# A minibinder against a YolD-like protein

Target, a YolD-like family protein from Kroppenstedtia pulmonis: MNLDRFHLSHWKDLSFEERLKALQDLEHHYAKVQGRKPRNVESEKMPGLNYMGYYDPSQDIIKINEDHIKQDDFHYCCVETVIHEGRHAYQEE

Starting binder, 66 residues: MTEEELITEFIKRLEKASIELAEKFGGGIYNSPEGDEHYRSNPEYIEAAQDLAQEIYDELKEEAKQ

Computed backbone of the complex, before any changes:
Amino acid sequence: MNLDRFHLSHWKDLSFEERLKALQDLEHHYAKVQGRKPRNVESEKMPGLNYMGYYDPSQDIIKINEDHIKQDDFHYCCVETVIHEGRHAYQEE
Amino acid sequence: MTEEELITEFIKRLEKASIELAEKFGGGIYNSPEGDEHYRSNPEYIEAAQDLAQEIYDELKEEAKQ
């Protein structure tokens, strides 16, 4: 995994699917750091930019605001959301 | 520092900073999934979360040059 993908100079050139893959790779790495099972990271259309994401314990997945992934200037918010929701996933174990 | 070590350090710093940010805005040490996370919809929180990750990234990239 390459940390540079999260810098705006690289992130801006990534497709939506490449951005989602980068966030998935981040989750996989975070799960290893925590000693837990990695969860699937998926996007979800949310009502506005003031929604970050959530961990869904029923599906056991991490959801990121689709509009945060699409916009170039929310890339670090996406990153922080993965870490935050990974903490919720850990709390469920 | 290997790429794996760099990513691990980024994650560890971000985790600690994310917990501290949540506490600053009235969240708990470990926010409950069903708990009160209204603070995350605050524009000031969202902006701070963006700045926080950027600051950690920049710090680590600078350290990696040394």
């Amino acid at each position: 995994m390459n940390l540079d993908r999260f810098h705006l100079s690289h992130w801006k050139d990534l497709s939506f699917e490449e951005r989602l893959k980068a966030l998935q790779d981040l989750e996989h790495h975070y799960a290893k750091v925590q000693g837990r099972k990695p969860r699937n990271v998926e996007s979800e259309k949310m009502p506005g930019l003031n929604y970050m994401g959530y961990y869904d314990p029923s599906q056991d997945i991490i959801k990121i605001n689709e509009d945060h992934i699409k916009q170039d200037d929310f890339h670090y918010c996406c990153v922080e959301t993965v870490i935050h929701e990974g903490r919720h996933a850990y709390q469920e174990e | 520092m290997t790429e794996e070590e760099l990513i691990t350090e980024f994650i560890k710093r971000l985790e600690k900073a994310s917990i501290e940010l949540a506490e600053k805005f009235g969240g708990g040490i470990y926010n409950s999934p069903e708990g009160d996370e209204h603070y995350r919809s605050n524009p000031e929180y969202i902006e701070a979360a963006q700045d926080l990750a950027q600051e950690i990234y920049d710090e680590l990239k600078e350290e990696a040059k040394q």

The binder's first helix lies across the target's N-terminus and a largely nonpolar surface formed by L26, Y30, V79 and I83. Its second helix and flanking loops meet target N50, M52, H84 and H88. Its third helix runs past target D73 to C77 and on toward target D4.

All structures here are generated by a model, and every effect on binding is predicted from them rather than measured. Each mutant is built on the baseline, the best design so far, and substitutions always name binder residues.

## The first helix and the polar contacts

Mutant E15L/K61I has diminished predicted binding. Binder E15 hydrogen-bonds to target Y30 and rests against R87, whereas leucine lies against target I83. Binder I61 cannot keep the lysine's salt bridge to target D4. Either lost polar contact could account for the decline.

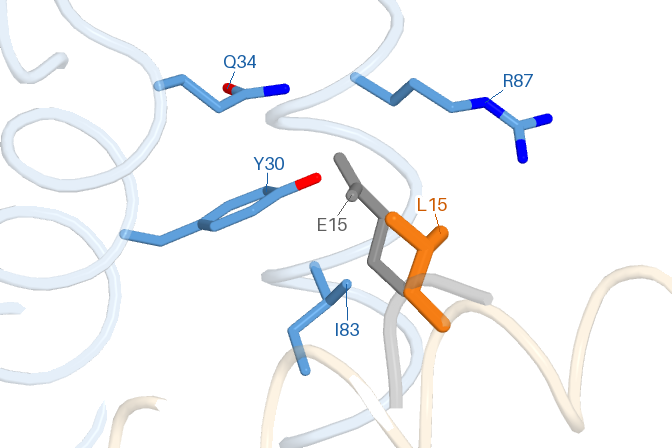
E15L beside target Y30, I83 and R87, with the old side chain gray, the new one orange and target residues blue. Only one of the repeated predictions is pictured each time, with dashes for its possible hydrogen bonds; the discussion ignores those that don't recur across predictions.

For E4D/I7A, the model expects binding to rise sharply. Binder D4 stays against target H29 and adds a hydrogen bond to the backbone of M1. Binder A7 keeps the isoleucine's target neighbors, M1 and H29, and also meets L3. Shorter side chains may let the target's N-terminus settle against the helix, though their separate effects are unknown. Both substitutions enter the baseline.

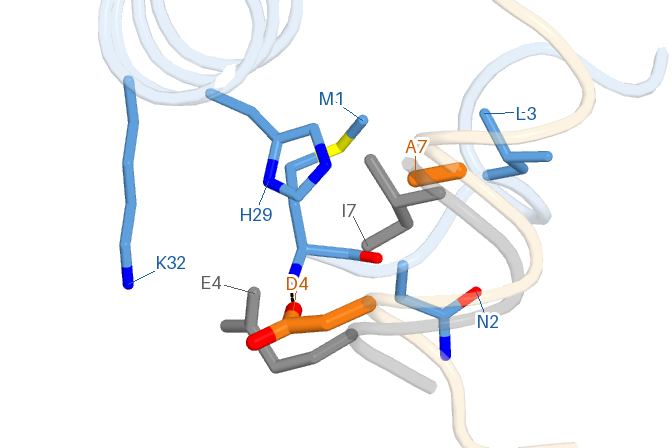
E4D and I7A near target M1, N2, L3 and H29.

With E15K/E37D, predicted binding goes down. Binder K15 gives up the hydrogen bond to target Y30 and brings a positive charge near target R87, a plausible source of repulsion. The shorter binder D37 still bonds to target H84 but no longer reaches H88. Neither substitution is kept.

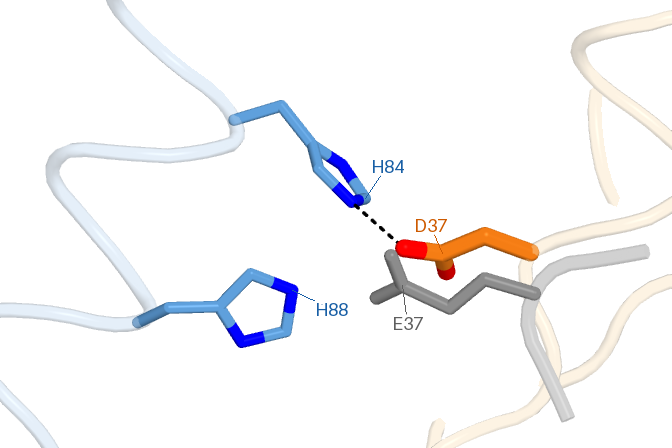
E37D with target H84 and H88.

## Around target Y76 and E80

For the A53W/Q54F/Y57A variant, the computed strength of binding shrinks greatly. Binder W53 adds target V79 to its contact with Y76, but binder F54 leaves that tyrosine and only grazes target H75. Y57A removes a ring that lies against target L3, H7 and Y76 and hydrogen-bonds to D4. The new aromatics apparently cannot replace what is lost.

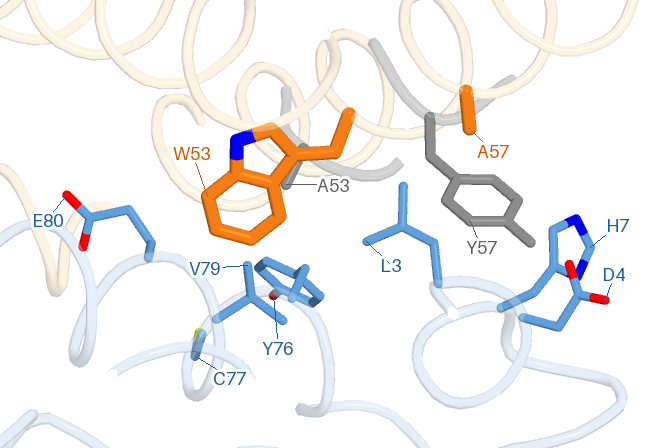
A53W and Y57A among target L3, D4, H7, Y76 and V79.

Modelled binding with L14T/S41G/K61E worsens. At binder position 14, the smaller threonine keeps target I83 but loses the leucine's contact with E80. Charge reversal at binder 61 ends the salt bridge to target D4. Binder G41 gains a backbone hydrogen bond to target N50, seemingly too little to compensate.

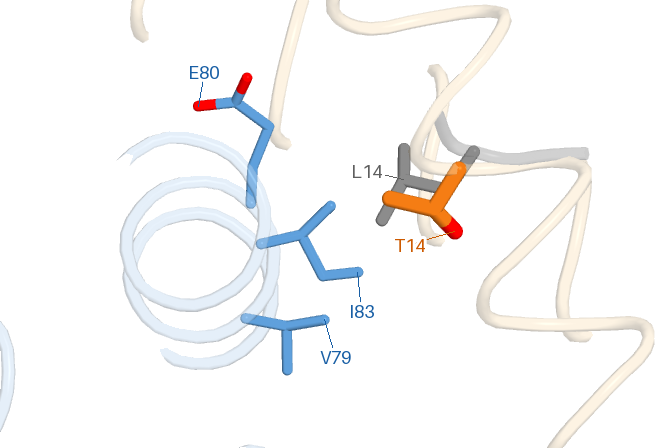
L14T facing target V79, E80 and I83.

The binder bearing I11N/R40I/Y45F is predicted to stick far worse than the baseline. The model cannot place it reliably, so only the old contacts offer clues. Binder I11 sits among target L26, Y30 and I83, a surface likely ill suited to a polar amide. Binder R40 and Y45 engage target E80 through a salt bridge and a hydrogen bond, which the replacement side chains cannot make.

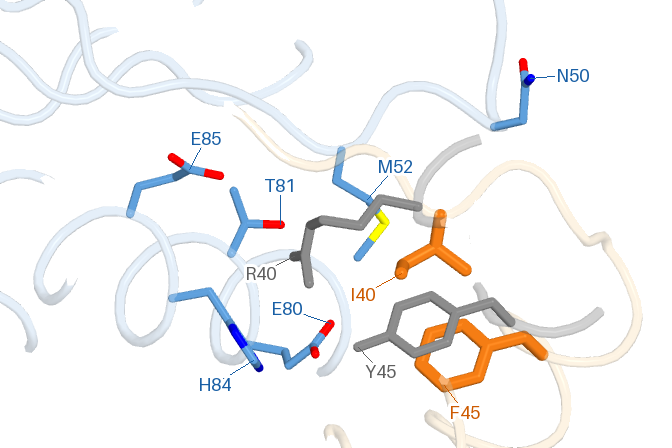
R40I and Y45F near target M52, E80 and H84.

## The target's N-terminus and the middle of the site

Mutant E3K/D4V/S41D shows greatly diminished binding in the model. Binder E3 and D4 hydrogen-bond to target N2, M1 and H29, while lysine and valine merely brush this region. Binder D41, like the serine, makes little contact. The lost bonds are a plausible cause, though the added charge in the loop may also matter.

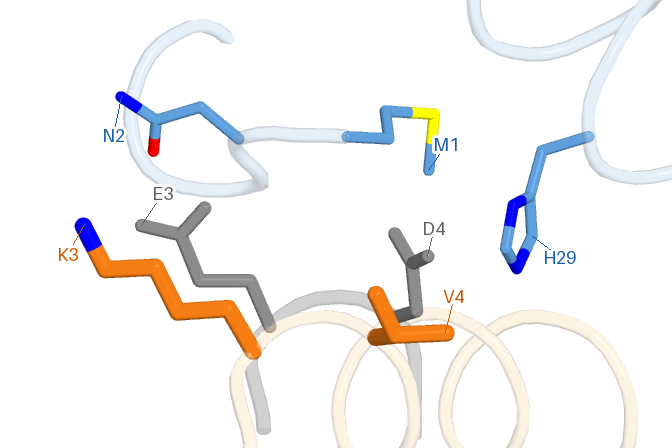
E3K and D4V beside target M1, N2 and H29.

For R40F/Q50Y, binding is expected to fall steeply, and the binder shifts on the target. Binder F40 trades the salt bridge with target E80 for contact with N50 and Y51. Binder Q50 hydrogen-bonds to target H75 and the backbone of D73, Y76 and C77, whereas tyrosine only leans on H75 and Y76. Ring contacts seem a poor exchange for these polar interactions.

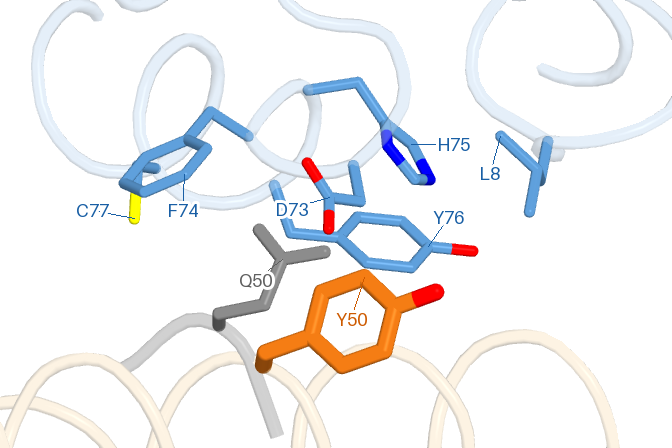
Q50Y at the target segment from D73 to C77.

With D4T/L14K/K61Y, computed binding goes down a long way. Binder T4 loses the hydrogen bonds to target M1 and H29, and binder Y61 offers target D4 a hydrogen bond in place of a salt bridge. Binder K14 does pair with target E80, but burying a charge beside nonpolar V79 may cost more than the pairing returns.

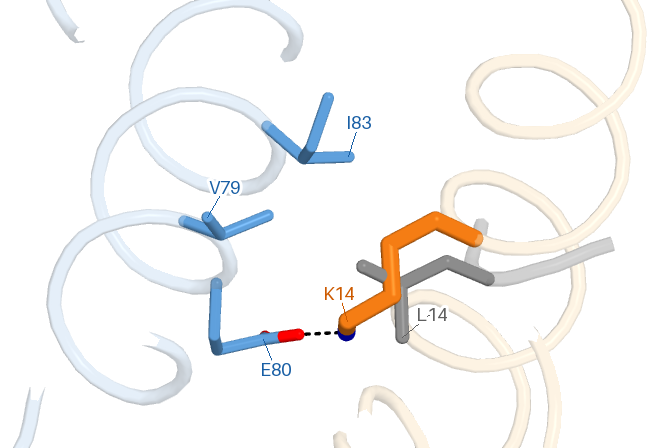
L14K with target V79, E80 and I83.

For the D4N/A7E/Y39W variant, the predicted strength of binding shrinks. Binder N4 loses the aspartate's hydrogen bonds. Binder E7 bonds to target H29 but gives up the alanine's contacts with M1 and L3, nonpolar neighbors unlikely to welcome a charge. Either ring at binder 39 only skims target H84. The baseline remains E4D/I7A.

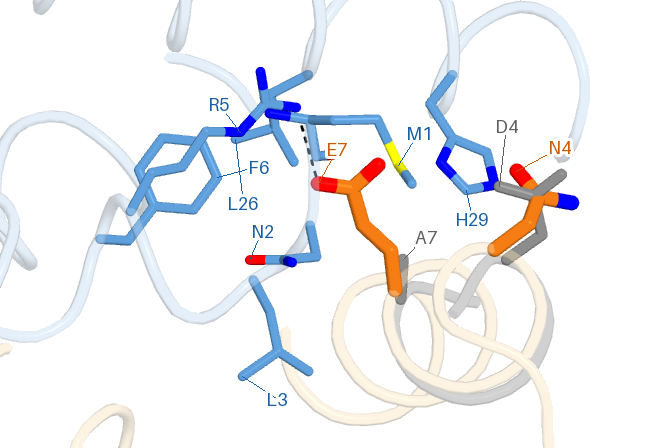
D4N and A7E near target M1, L3 and H29.

## Along the target helix from H75 to R87

Predicted binding with E15Y improves. The glutamate's hydrogen bond to target Y30 gives way to a ring lying against target Y30, I83 and R87 together. This broader coverage probably explains the gain, since leucine and lysine here rest only on I83. Nearby, binder D36 takes over from E37 in bonding to target H84. E15Y joins the baseline.

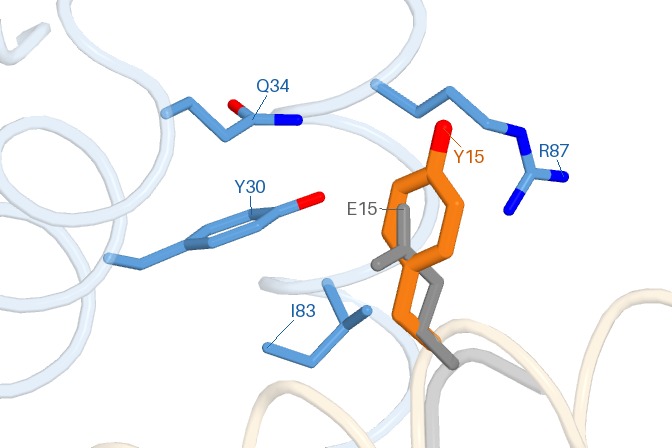
E15Y among target Y30, Q34, I83 and R87.

The binder bearing Q50S is expected to hold the target far less well than the baseline. Serine scarcely reaches target Y76, and the glutamine's hydrogen bonds to H75 and the backbone of D73, Y76 and C77 all disappear. As a lone substitution, it suggests that polarity is insufficient here without glutamine's reach and its amide, which both donates and accepts hydrogen bonds.

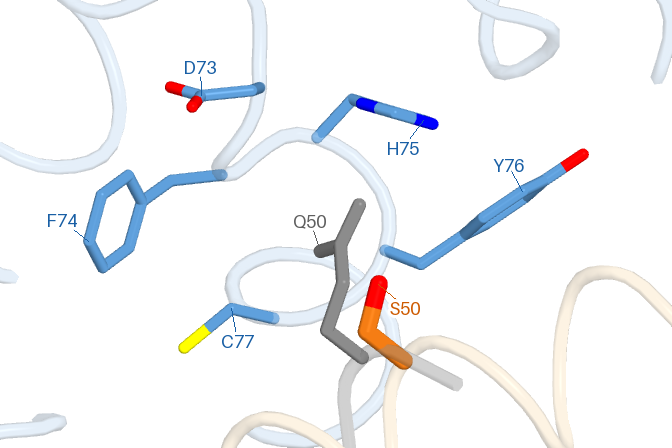
Q50S beside target D73, F74, H75, Y76 and C77.

Mutant A22F/P33R/Q54K has enhanced binding in the model. Two binder positions that had no lasting contact now reach the target: F22 meets target H84, and R33 meets target Y54. Binder K54 rests on target Y76 as the glutamine does. A wider interface is a likely reason, although no substitution can be singled out. All three are carried forward.

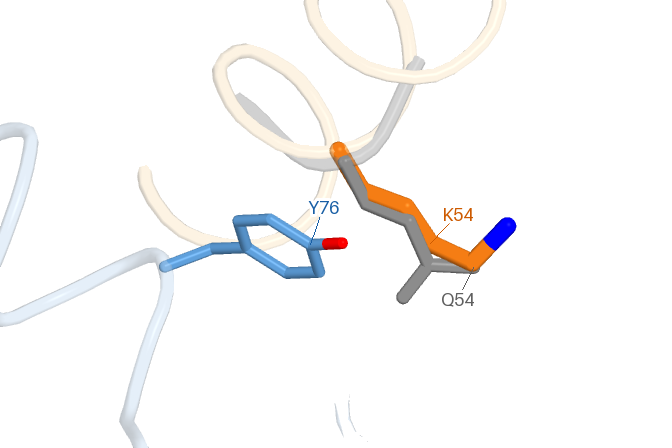
Q54K next to target Y76.

## The binder's loops and third helix

For Y30S/S41V, the model expects binding to fall sharply. Neither side chain at binder 30 makes a stable contact. Binder S41 touches target Y51, whereas valine lies against N50 and M52 and forms a backbone hydrogen bond to N50. The whole binder moves, and its F10, I11 and K12 lose target V79, H29 and V33, respectively. The local gain may come at the first helix's expense.

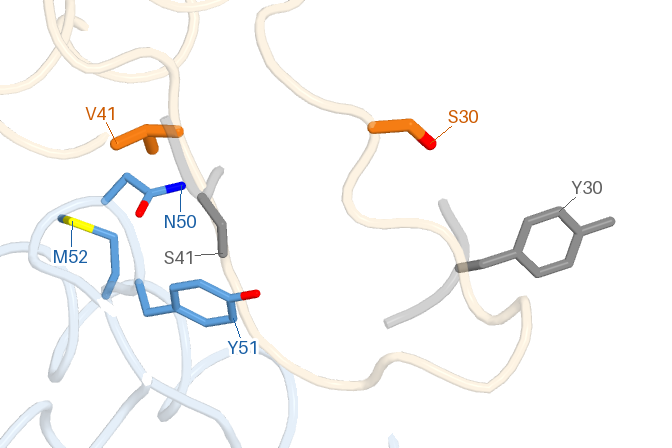
S41V and Y30S, with target N50, Y51 and M52.

With Y30S/E44A, predicted binding stays about level, and the baseline is unchanged. Neither original binder residue has a steady target partner, and afterward S30 only grazes target H88. This tolerance of Y30S points to S41V as the likely cause of the preceding drop.

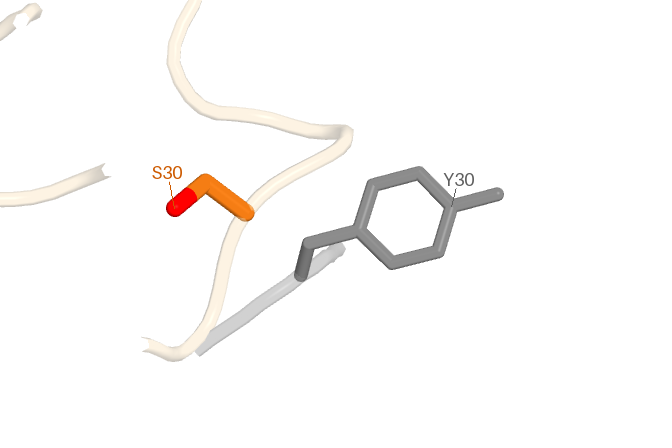
Y30S on the binder, with no target residue close enough to draw.

For the S41V/K61M variant, the modelled strength of binding shrinks markedly. Binder V41 again swaps target Y51 for N50 and M52, and the binder shifts with the same losses along its first helix. Binder M61 touches target L3 but forfeits the salt bridge to target D4, which may add to the cost.

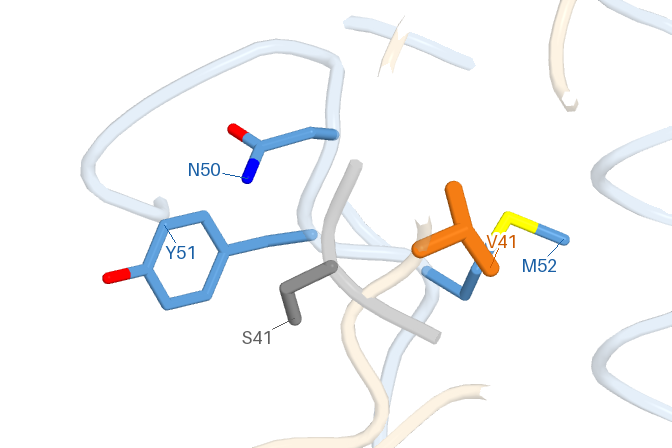
S41V beside target N50, Y51 and M52.

Computed binding with Y15E/S41V/E47L worsens greatly. Binder E15 exchanges the ring's broad contact for a hydrogen bond to target Y30 and a salt bridge to R87, while binder 47 stays out of contact. The binder is displaced once more. As this happens in all three S41V mutants, the branched valine seems to disturb how it sits.

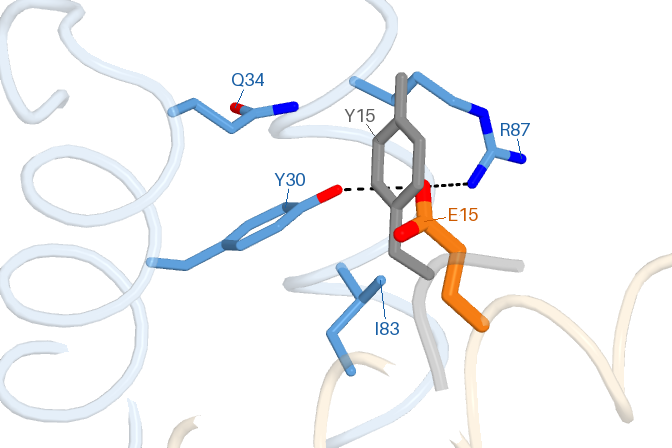
Y15E with target Y30, I83 and R87.

The binder bearing R33F/A53L is predicted to stick much worse than the baseline. Binder F33 loses the arginine's contact with target Y54. Binder L53 reaches target H75 as well as Y76, but the binder moves, separating its F10 and I11 from target V79 and I83. Crowding at position 53 would also fit the A53W mutant, though neither substitution is tested alone.

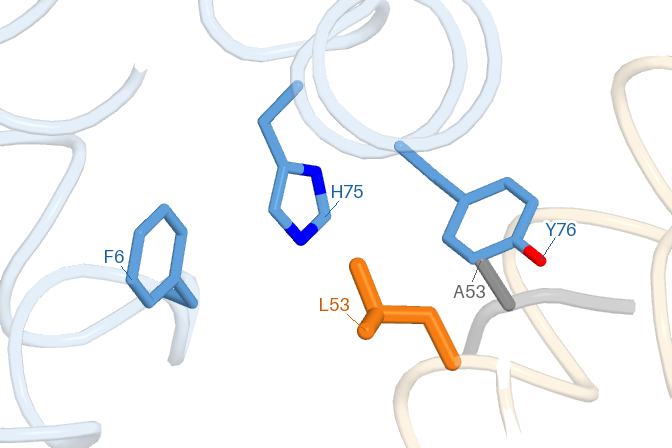
A53L near target F6, H75 and Y76.

## The whole interface

The best design carries E4D, I7A, E15Y, A22F, P33R and Q54K. Its interface is modelled with confidence, and its predicted binding is far better than that of the starting binder.

Final sequence: MTEDELATEFIKRLYKASIELFEKFGGGIYNSREGDEHYRSNPEYIEAAQDLAKEIYDELKEEAKQ

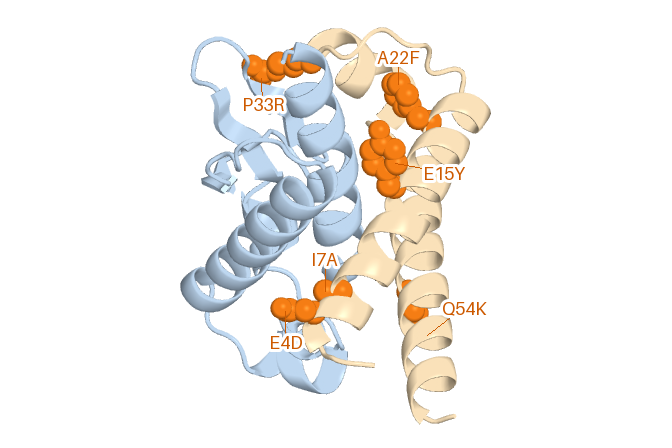
The final complex, with the target pale blue, the binder pale orange and side chains that differ from the start as orange spheres.

On the binder's first helix, the predictions favor tyrosine at 15, spanning target Y30, I83 and R87. They also favor aspartate at 4 together with a small alanine at 7, beside the target's N-terminus. Mutants with several substitutions suggest keeping binder I11 and L14 nonpolar against the surface around target I83.

Elsewhere, the clearest preference is for glutamine at binder 50, bonding to the target backbone at D73, Y76 and C77. Less direct evidence supports positive charges at binder 40 and 61, opposite target E80 and D4, and an aromatic ring at binder 57 against target L3, H7 and Y76. Binder F22, R33 and K54 are favored as a group.

The predictions disfavor shortening binder Q50 to serine and, less directly, valine at 41, bulk at 53 and the loss of either salt bridge. A new local contact appears to be worth little if it displaces the rest of the binder.